# Binding a mixed polar and hydrophobic face of a Pseudomonas PIN domain protein

This site on a PIN domain-containing protein from Pseudomonas posed a problem of mixed chemistry. Acidic side chains, lysines and exposed backbone lay among small hydrophobic patches, and a binder covering such a surface has to compensate for the water it strips from polar groups. All structures and binding effects described here were computed, not measured.

Target sequence: MALKLFIDNDVILKLAQYGMLEHLPKLFTRSEKIQVSVLDSARYKLLPKQNPLKLCKSEEAAAQISTLLGLAHKISASDVDLDVLEKLHAVPGIDAGEALLFAAAAADAECVVLTGDKRALIGLSEHHLEAIAPSLKCKIITLEGLIWGFVEHDHTGTQHAIRSNPAVDKALTMVFGVSTAATEESVQAGLNSYVGHVRKLLGEMINNGPPFD

Starting minibinder, 93 residues: MEEEIDHLIRIMARIARGEPGAGQELVDAMFNFMAENGMDFSEADELASRVRERVSDEFPDDDELFDKYLRLRHRALRRHKKYLERRAAEENS

Modelled complex:
């Protein structure tokens, strides 16, 4: 049975900068097959023609992104209910890409949404989209949730990746230790706190946590 | 085809300058081109993707304009899908 991963551009970028993007399938151990689905804007945003390293900052990150984009399915307007998409476009904090991502996930029975944009999640929580929320049940995984899964798989390697790249995400840098490496217990508590906060906002739309499938 | 994409890009430039009504003009122009050429939905979606590529090339680093384009193309595609559904219903009656 195939599981679809709808991944926003910010999550792709940050995981690539941590060197963890290629390891993403390891978090979905119960599924026989994984299909990665991305926005059709991903290449232009993440690997711009004029300055391919503008956002990702390294050849290694660019290579991981390029490999992912070469294998990924591009989300099409034909994959969504355009009436649902129109409603999502009206939500403050949800941009056009995120609206398409959520609409695609709402239309698919076997998927998760990997997203890092807190403004979009706040918009989703505040606008009581009752027609859409049941279709997103257990589907949303945040960046911190993904990192929690990576920690359970390989704590030492994950902490090293995060602490070697402190500019990538401030919240994760603080969780894993700014001056000195945080203890394993402190990391677990910090990640649990971030995931718990988002769960309070989104309720049943948040995935139950690792294993995510 | 390239002439129409050039026309749409000129409308995008007017949107970038904040001209009132240019957004609706883009939706109308896209739909009219799709309908006049008898495009099915897949062809219309491909046109919209080609225009997106030109918007990215012509207006690099303008995230707000890019977001506006994506919203406008979805409106045009929604209108075209309804048009195709109406035509299909008429052919079956």
């Amino acid at each position: 049975m195939a599981l679809k991963l709808f991944i926003d551009n910010d999550v792709i970028l940050k995981l690539a900068q941590y060197g963890m993007l290629e390891h993403l399938p390891k978090l979905f151990t119960r599924s026989e097959k994984i299909q990665v689905s991305v926005l059709d804007s991903a290449r232009y945003k993440l690997l711009p023609k004029q300055n391919p390293l503008k956002l990702c900052k390294s050849e290694e990150a660019a290579a991981q992104i390029s490999t992912l984009l070469g294998l990924a399915h591009k989300i099409s307007a034909s994959d969504v209910d355009l009436d649902v998409l129109e409603k999502l476009h009206a939500v403050p904090g949800i941009d056009a890409g995120e609206a398409l991502l959520f609409a695609a996930a709402a239309a698919d029975a076997e998927c998760v949404v990997l997203t890092g944009d807190k403004r979009a999640l706040i918009g989703l929580s505040e606008h009581h989209l009752e027609a859409i929320a049941p279709s997103l049940k257990c589907k949303i995984i945040t960046l911190e949730g993904l990192i929690w899964g990576f920690v359970e798989h390989d704590h030492t390697g994950t902490q090293h990746a995060i602490r070697s790249n402190p500019a990538v995400d401030k919240a994760l840098t603080m969780v894993f230790g700014v001056s000195t490496a945080a203890t394993e217990e402190s990391v677990q508590a910090g990640l649990n706190s971030y995931v718990g906060h988002v769960r309070k906002l989104l309720g049943e739309m948040i995935n139950n946590g690792p294993p995510f499938d | 085809m390239e002439e129409e994409i050039d026309h749409l890009i000129r409308i995008m430039a007017r949107i970038a300058r904040g001209e009132p009504g240019a957004g609706q003009e883009l939706v109308d122009a896209m739909f009219n081109f799709m309908a006049e050429n008898g495009m099915d939905f897949s062809e219309a979606d491909e046109l919209a993707s080609r225009v997106r590529e030109r918007v990215s090339d012509e207006f690099p680093d303008d995230d707000e304009l890019f977001d506006k384009y994506l919203r406008l193309r979805h409106r045009a595609l929604r209108r075209h899908k309804k048009y195709l559904e109406r035509r299909a219903a008429e052919e079956n009656s």

Each design was made from, and compared with, the best one so far, called the baseline. Residues belong to the binder unless marked as the target's.

## Helix 4 opposite target Ala96

Tryptophan in place of Leu70 was a probable impairment to binding, and a large one. Leucine had rested against target Ala96, whereas the variant could not be placed reliably on the target. The indole was presumably too bulky for that space.

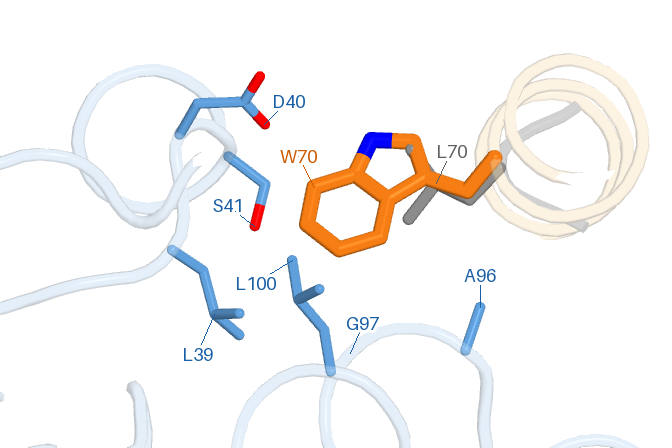
Tryptophan (orange) in place of Leu70 (gray), with target residues including Ser41, Ala96 and Leu100 in blue. The close-ups each come from a single predicted structure, whose polar contacts are dashed; the text goes by what most predictions agree on, which may be fewer bonds.

Our model suggested that asparagine in place of Asp67, with phenylalanine in place of Arg73, hindered recognition of the target. Asn67 kept the hydrogen bond to the backbone of target Ala96 and removed a negative charge beside target Asp95. Phe73, however, lost arginine's salt bridge to target Asp40, which may have outweighed that relief and the contacts gained elsewhere.

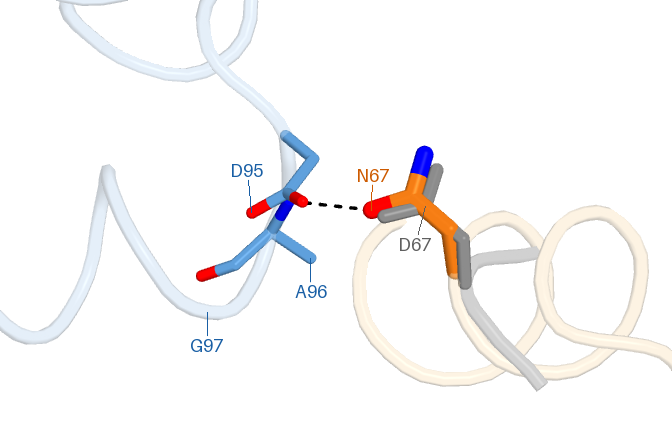
Asparagine in place of Asp67, beside target Asp95, Ala96 and Gly97.

## Helix 3 and its neighbours

What lysine in place of Ser49 did to predicted binding was essentially nothing. Serine had only grazed target Asp40, and lysine did no more than brush target Asp40 and Ser76. Asp45 lost its hydrogen bond to target Ser76, and the change was not kept.

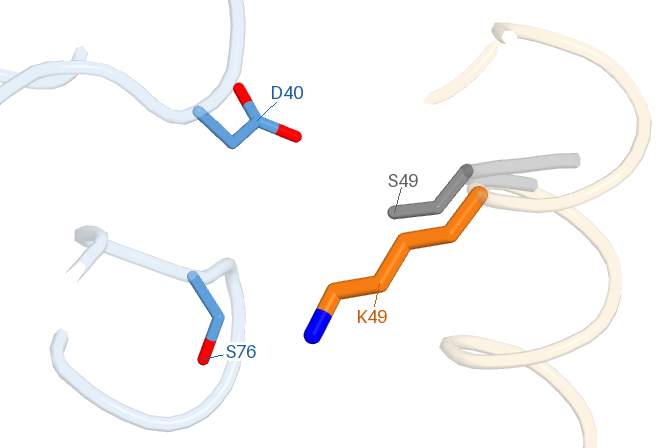
Lysine in place of Ser49, near target Asp40 and Ser76.

With tyrosine in place of Arg52 and tryptophan in place of Arg78, the modelled association seemed to hold. Tyr52 traded a salt bridge with target Asp40 for packing against target Ser41 and Tyr44. Trp78 stayed on target Leu82 and replaced a salt bridge to target Asp83 with a hydrogen bond. Elsewhere, Ser49 and Arg75 gained polar contacts while Phe66 lost its packing. Gains and losses apparently cancelled, and the baseline stood.

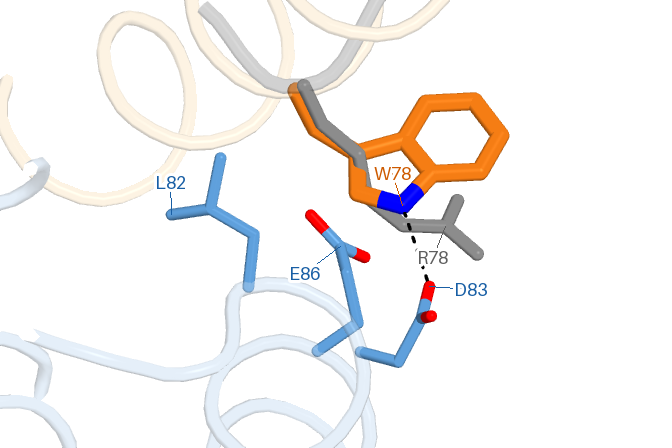
Tryptophan in place of Arg78, with target Leu82, Asp83 and Glu86.

Glutamine in place of Phe41, with methionine in place of Glu53, was computed to be a severe impairment. Phe41 had covered target Ala77, Ser78 and Leu82, while Glu53 had no lasting partner. No dependable complex emerged. Loss of the aromatic packing was the likelier cause, although neither change was tried alone.

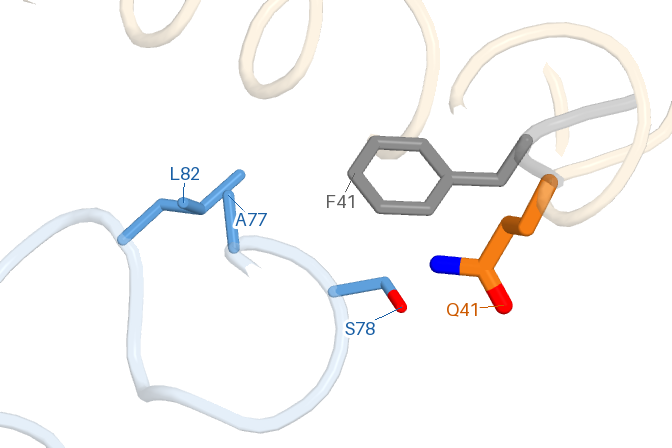
Glutamine in place of Phe41, with target Ala77, Ser78 and Leu82.

The model suggested that glutamate in place of Asp45, with valine in place of Glu53, enhanced recognition. Glu45 kept the hydrogen bond to target Ser76, packed against target Ser76 and Ala77, and bonded to the latter's backbone. Val53 made no consistent contact, so glutamate's extra reach was a plausible but unproven explanation. Both changes entered the baseline.

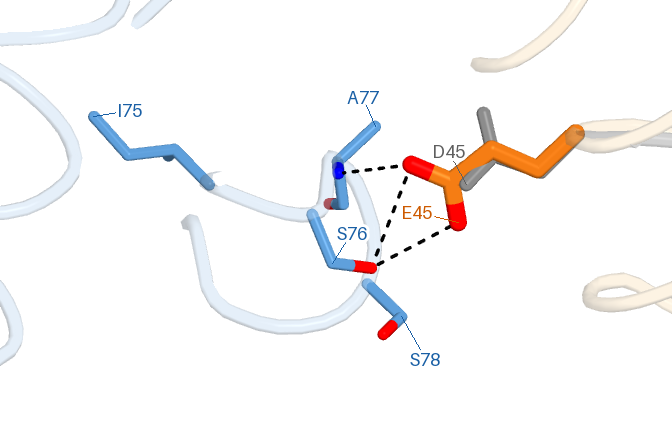
Glutamate in place of Asp45, alongside target Ser76, Ala77 and Ser78.

## The two ends of the interface

Glutamate in place of Asp61, with proline in place of Arg78, sharply reduced predicted binding relative to the baseline. Asp61, in a loop, had only skimmed target Tyr44, but Arg78 had lain against target Leu82 and Glu86 and paired with target Asp83. The design found no convincing orientation, perhaps because proline both removed those contacts and disrupted helix 4.

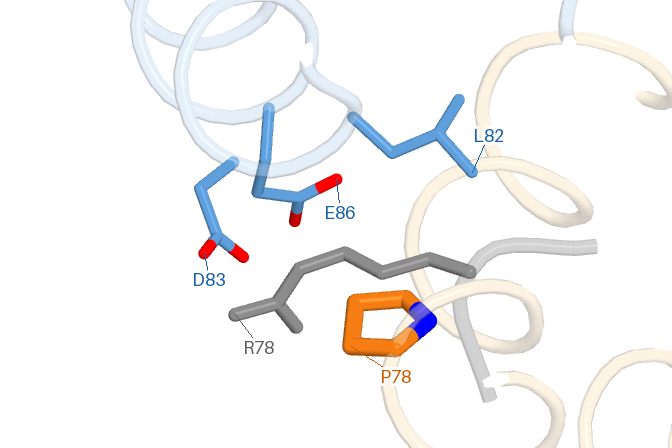
Proline in place of Arg78, overlaid on the baseline's pose near target Leu82, Asp83 and Glu86.

With tryptophan in place of Ser56 and leucine in place of Lys81, the computed association deteriorated greatly. Ser56 had sat against target Tyr44, and Lys81 against target Leu82. Crowding by tryptophan was one possibility, but without a trustworthy structure the cause remained open.

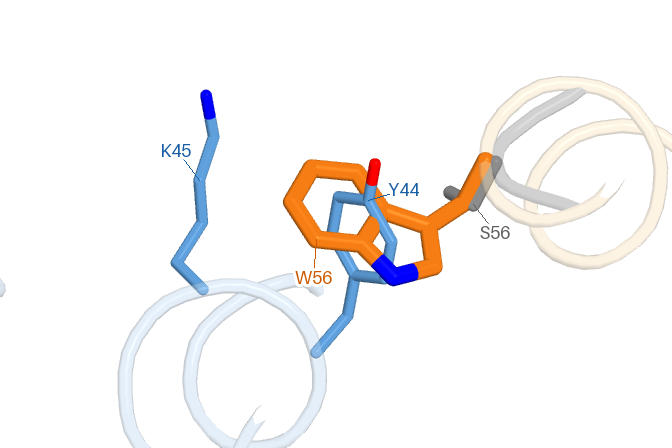
Tryptophan in place of Ser56, overlaid on the baseline's pose near target Tyr44 and Lys45.

Tyrosine in place of Glu45 was a large predicted impairment. Glutamate had hydrogen-bonded to target Ser76 and the backbone of target Ala77, and the variant had no well-defined placement. A rigid aromatic ring probably could not fit this polar stretch as the flexible glutamate had.

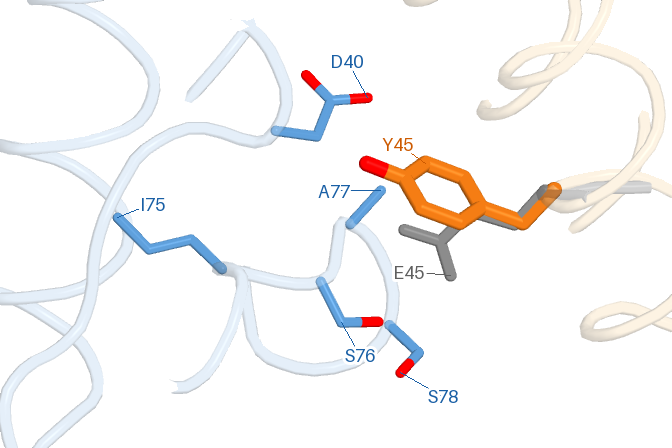
Tyrosine in place of Glu45, overlaid on the baseline's pose near target Ser76, Ala77 and Ser78.

Our model suggested that glutamine in place of Glu45, with valine in place of Arg78, strongly hindered recognition. The old residues had engaged target Ser76 and Ala77 and the patch around target Asp83, and the new contacts could not be assigned. Both changes removed a charge, and valine also suits helices poorly, so this design alone could not apportion the loss. The baseline stayed as it was.

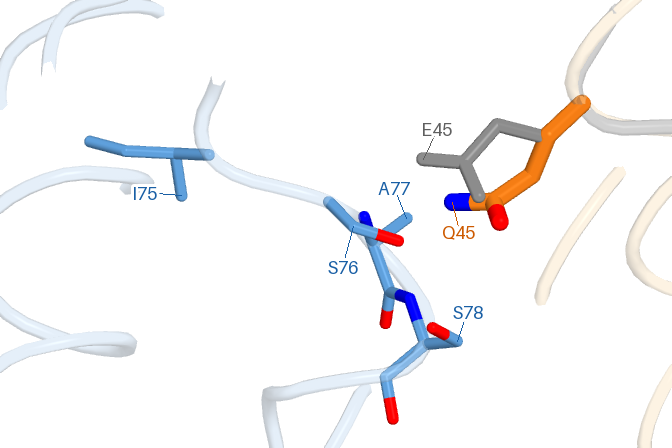
Glutamine in place of Glu45, overlaid on the baseline's pose near target Ser76, Ala77 and Ser78.

## Around target His89, Asp40 and Tyr44

Phenylalanine in place of Leu8, with alanine in place of His74, improved predicted binding. Position 8, in helix 1, had no regular target contact before or after. His74, in helix 4, had packed against target Leu85 and His89 and hydrogen-bonded to the latter, while alanine scarcely reached either. The contacts did not explain the gain. Both changes were carried forward.

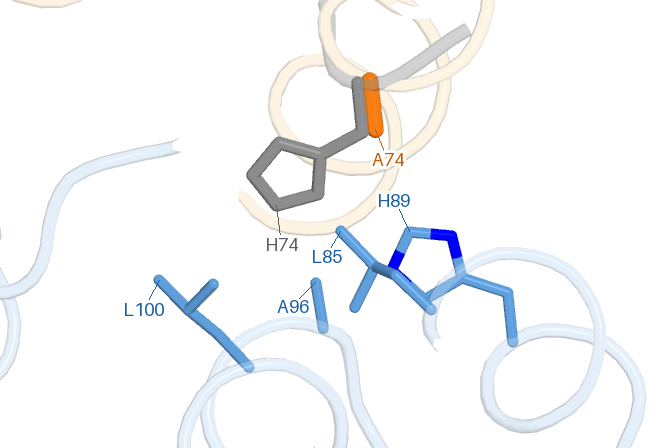
Alanine in place of His74, with target Leu85, His89, Ala96 and Leu100.

With methionine in place of Arg52, the modelled association seemed to improve. This helix 3 position gave up its salt bridge to target Asp40 but now lay across target Asp40, Ser41 and Tyr44. Pro60 and Leu70 also gained packing, though Asp63 lost a salt bridge to target Lys45. A flexible nonpolar chain apparently fitted this surface better, and Met52 joined the baseline.

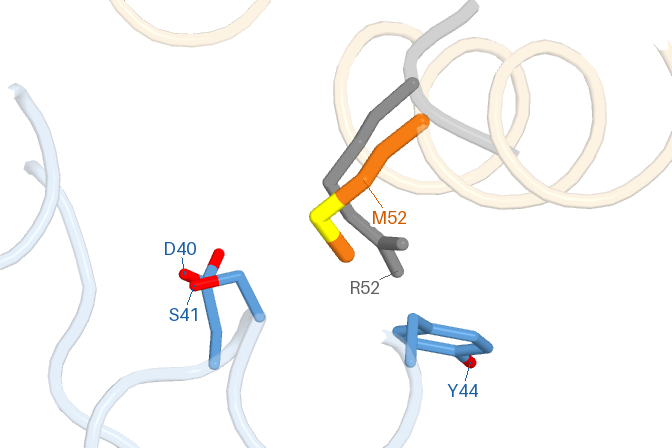
Methionine in place of Arg52, with target Asp40, Ser41 and Tyr44.

Serine in place of Arg73 was a probable impairment in the model. The short side chain lost the salt bridge to target Asp40, and packing by Ser56 and Leu70 diminished. A new hydrogen bond from Ser49 to target Asp40 apparently did not compensate. Like the Phe73 design, this pointed to the value of a positive charge here.

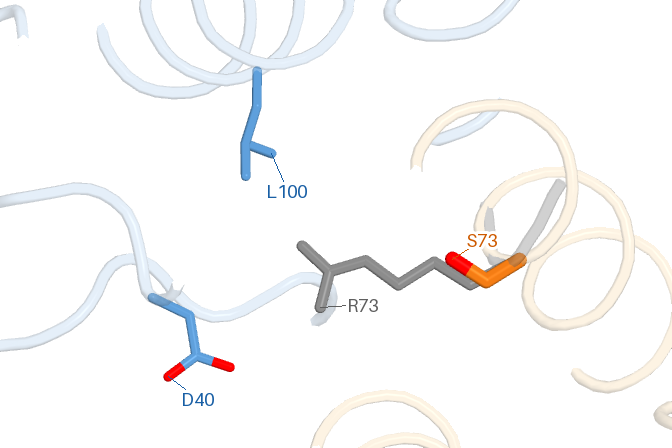
Serine in place of Arg73, with target Asp40 and Leu100.

The model suggested that glutamate in place of Val53, with leucine in place of Arg78, did not affect recognition. Valine by now touched target Tyr44, and glutamate kept that contact while pairing with target Arg43. Leu78 retained packing against target Leu82 and Glu86 but lost the salt bridges to target Asp83 and Glu86. The changes may have offset each other, and neither was kept.

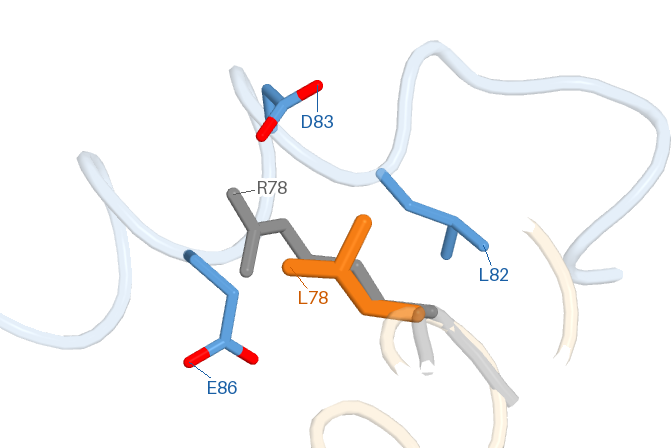
Leucine in place of Arg78, with target Leu82, Asp83 and Glu86.

What proline in place of Arg73 did to predicted binding was reduce it drastically. The side chain that paired with target Asp40 was gone, and no credible complex formed. Since serine had cost less, proline probably added a distortion of helix 4.

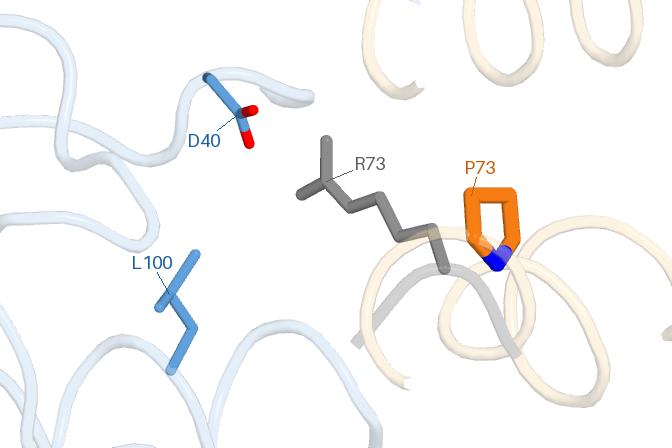
Proline in place of Arg73, overlaid on the baseline's pose near target Asp40 and Leu100.

## Target backbone near Ala77 and Ala96

With glutamine in place of Glu45 and glutamate in place of Asp57, the computed association seemed to hold. Gln45 preserved the hydrogen bonds along target Ser76, Ala77 and Ser78, and Glu57 preserved the salt bridge to target Lys49. Position 45 thus appeared to need reach and hydrogen bonding more than charge. That cast suspicion on Val78 in the earlier Gln45 design, although its baseline differed. Neither change was adopted.

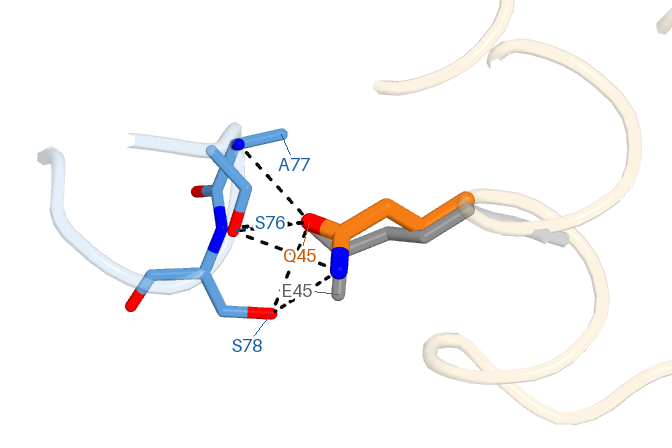
Glutamine in place of Glu45, alongside target Ser76, Ala77 and Ser78.

Tyrosine in place of Asp61, with tryptophan in place of Asp67, was a major predicted impairment. In this baseline Asp61 paired with target Lys54, and Asp67 bonded to the backbone of target Ala96. The variant's position on the target was uncertain, and either lost polar contacts or added bulk could have been responsible.

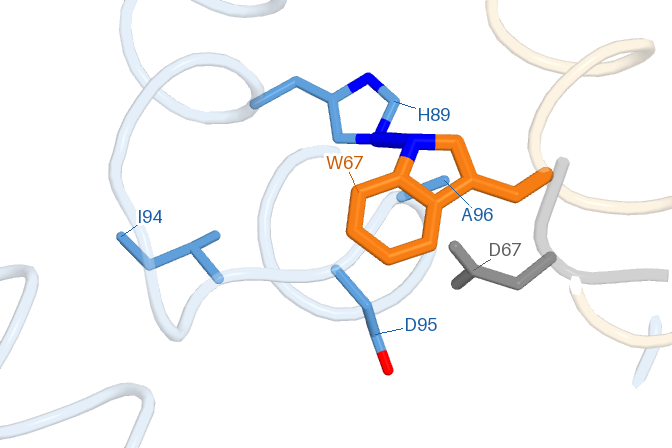
Tryptophan in place of Asp67, with target His89, Ile94, Asp95 and Ala96.

Our model suggested that tryptophan in place of Val53, with histidine in place of Leu70, greatly hindered recognition. Val53 had packed against target Tyr44, and Leu70 against target Ser41 and Ala96, but their replacements made only glancing contacts. Met52 and Pro60 also lost packing, although Asp61 gained a backbone hydrogen bond. One or both rings may have held the surfaces apart, and the baseline was retained.

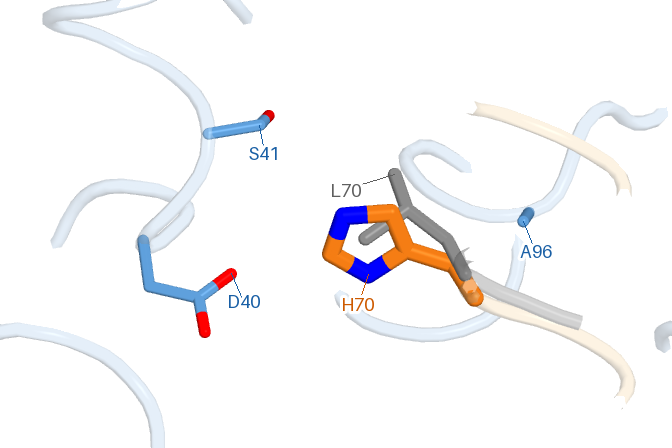
Histidine in place of Leu70, with target Asp40, Ser41 and Ala96.

## The interface as a whole

The best design carried Phe8, Glu45, Met52, Val53 and Ala74. It was predicted to bind far better than the start, with a confidently modelled interface.

Its sequence: MEEEIDHFIRIMARIARGEPGAGQELVDAMFNFMAENGMDFSEAEELASRVMVRVSDEFPDDDELFDKYLRLRARALRRHKKYLERRAAEENS

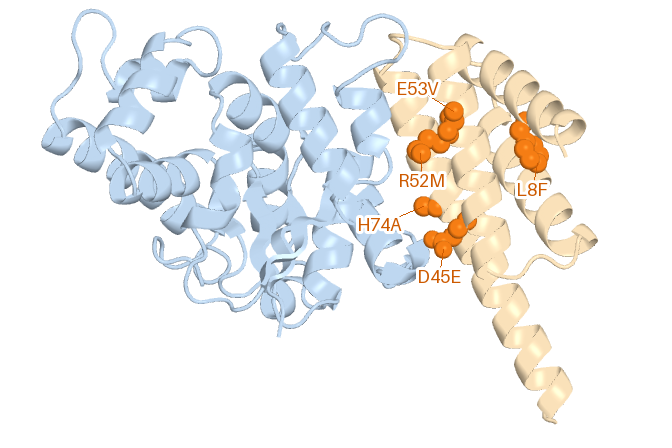
The final complex, with the target pale blue, the binder pale orange and side chains differing from the start as orange spheres.

The predictions favored closely fitted packing from helices 3 and 4: an aromatic Phe41 against target Ala77 and Leu82, a flexible nonpolar Met52 across target Ser41 and Tyr44, and an aliphatic Leu70 against target Ala96. They also favored a long hydrogen-bonding side chain at position 45, glutamate or probably glutamine, and a positive Arg73 opposite target Asp40. Acids at positions 57 and 61 met target Lys49 and Lys54, while Asp67 and Arg71 bonded to target backbone, though none of these was tested alone.

In paired changes, position 74 accommodated alanine, and position 78 tolerated leucine or tryptophan, both of which still covered target Leu82. The predictions disfavored designs with proline in helix 4, valine at position 78, glutamine at position 41, or aromatic rings at positions 45, 56, 67 or 70. Of those warnings, only Pro73, Tyr45 and Trp70 rested on single changes.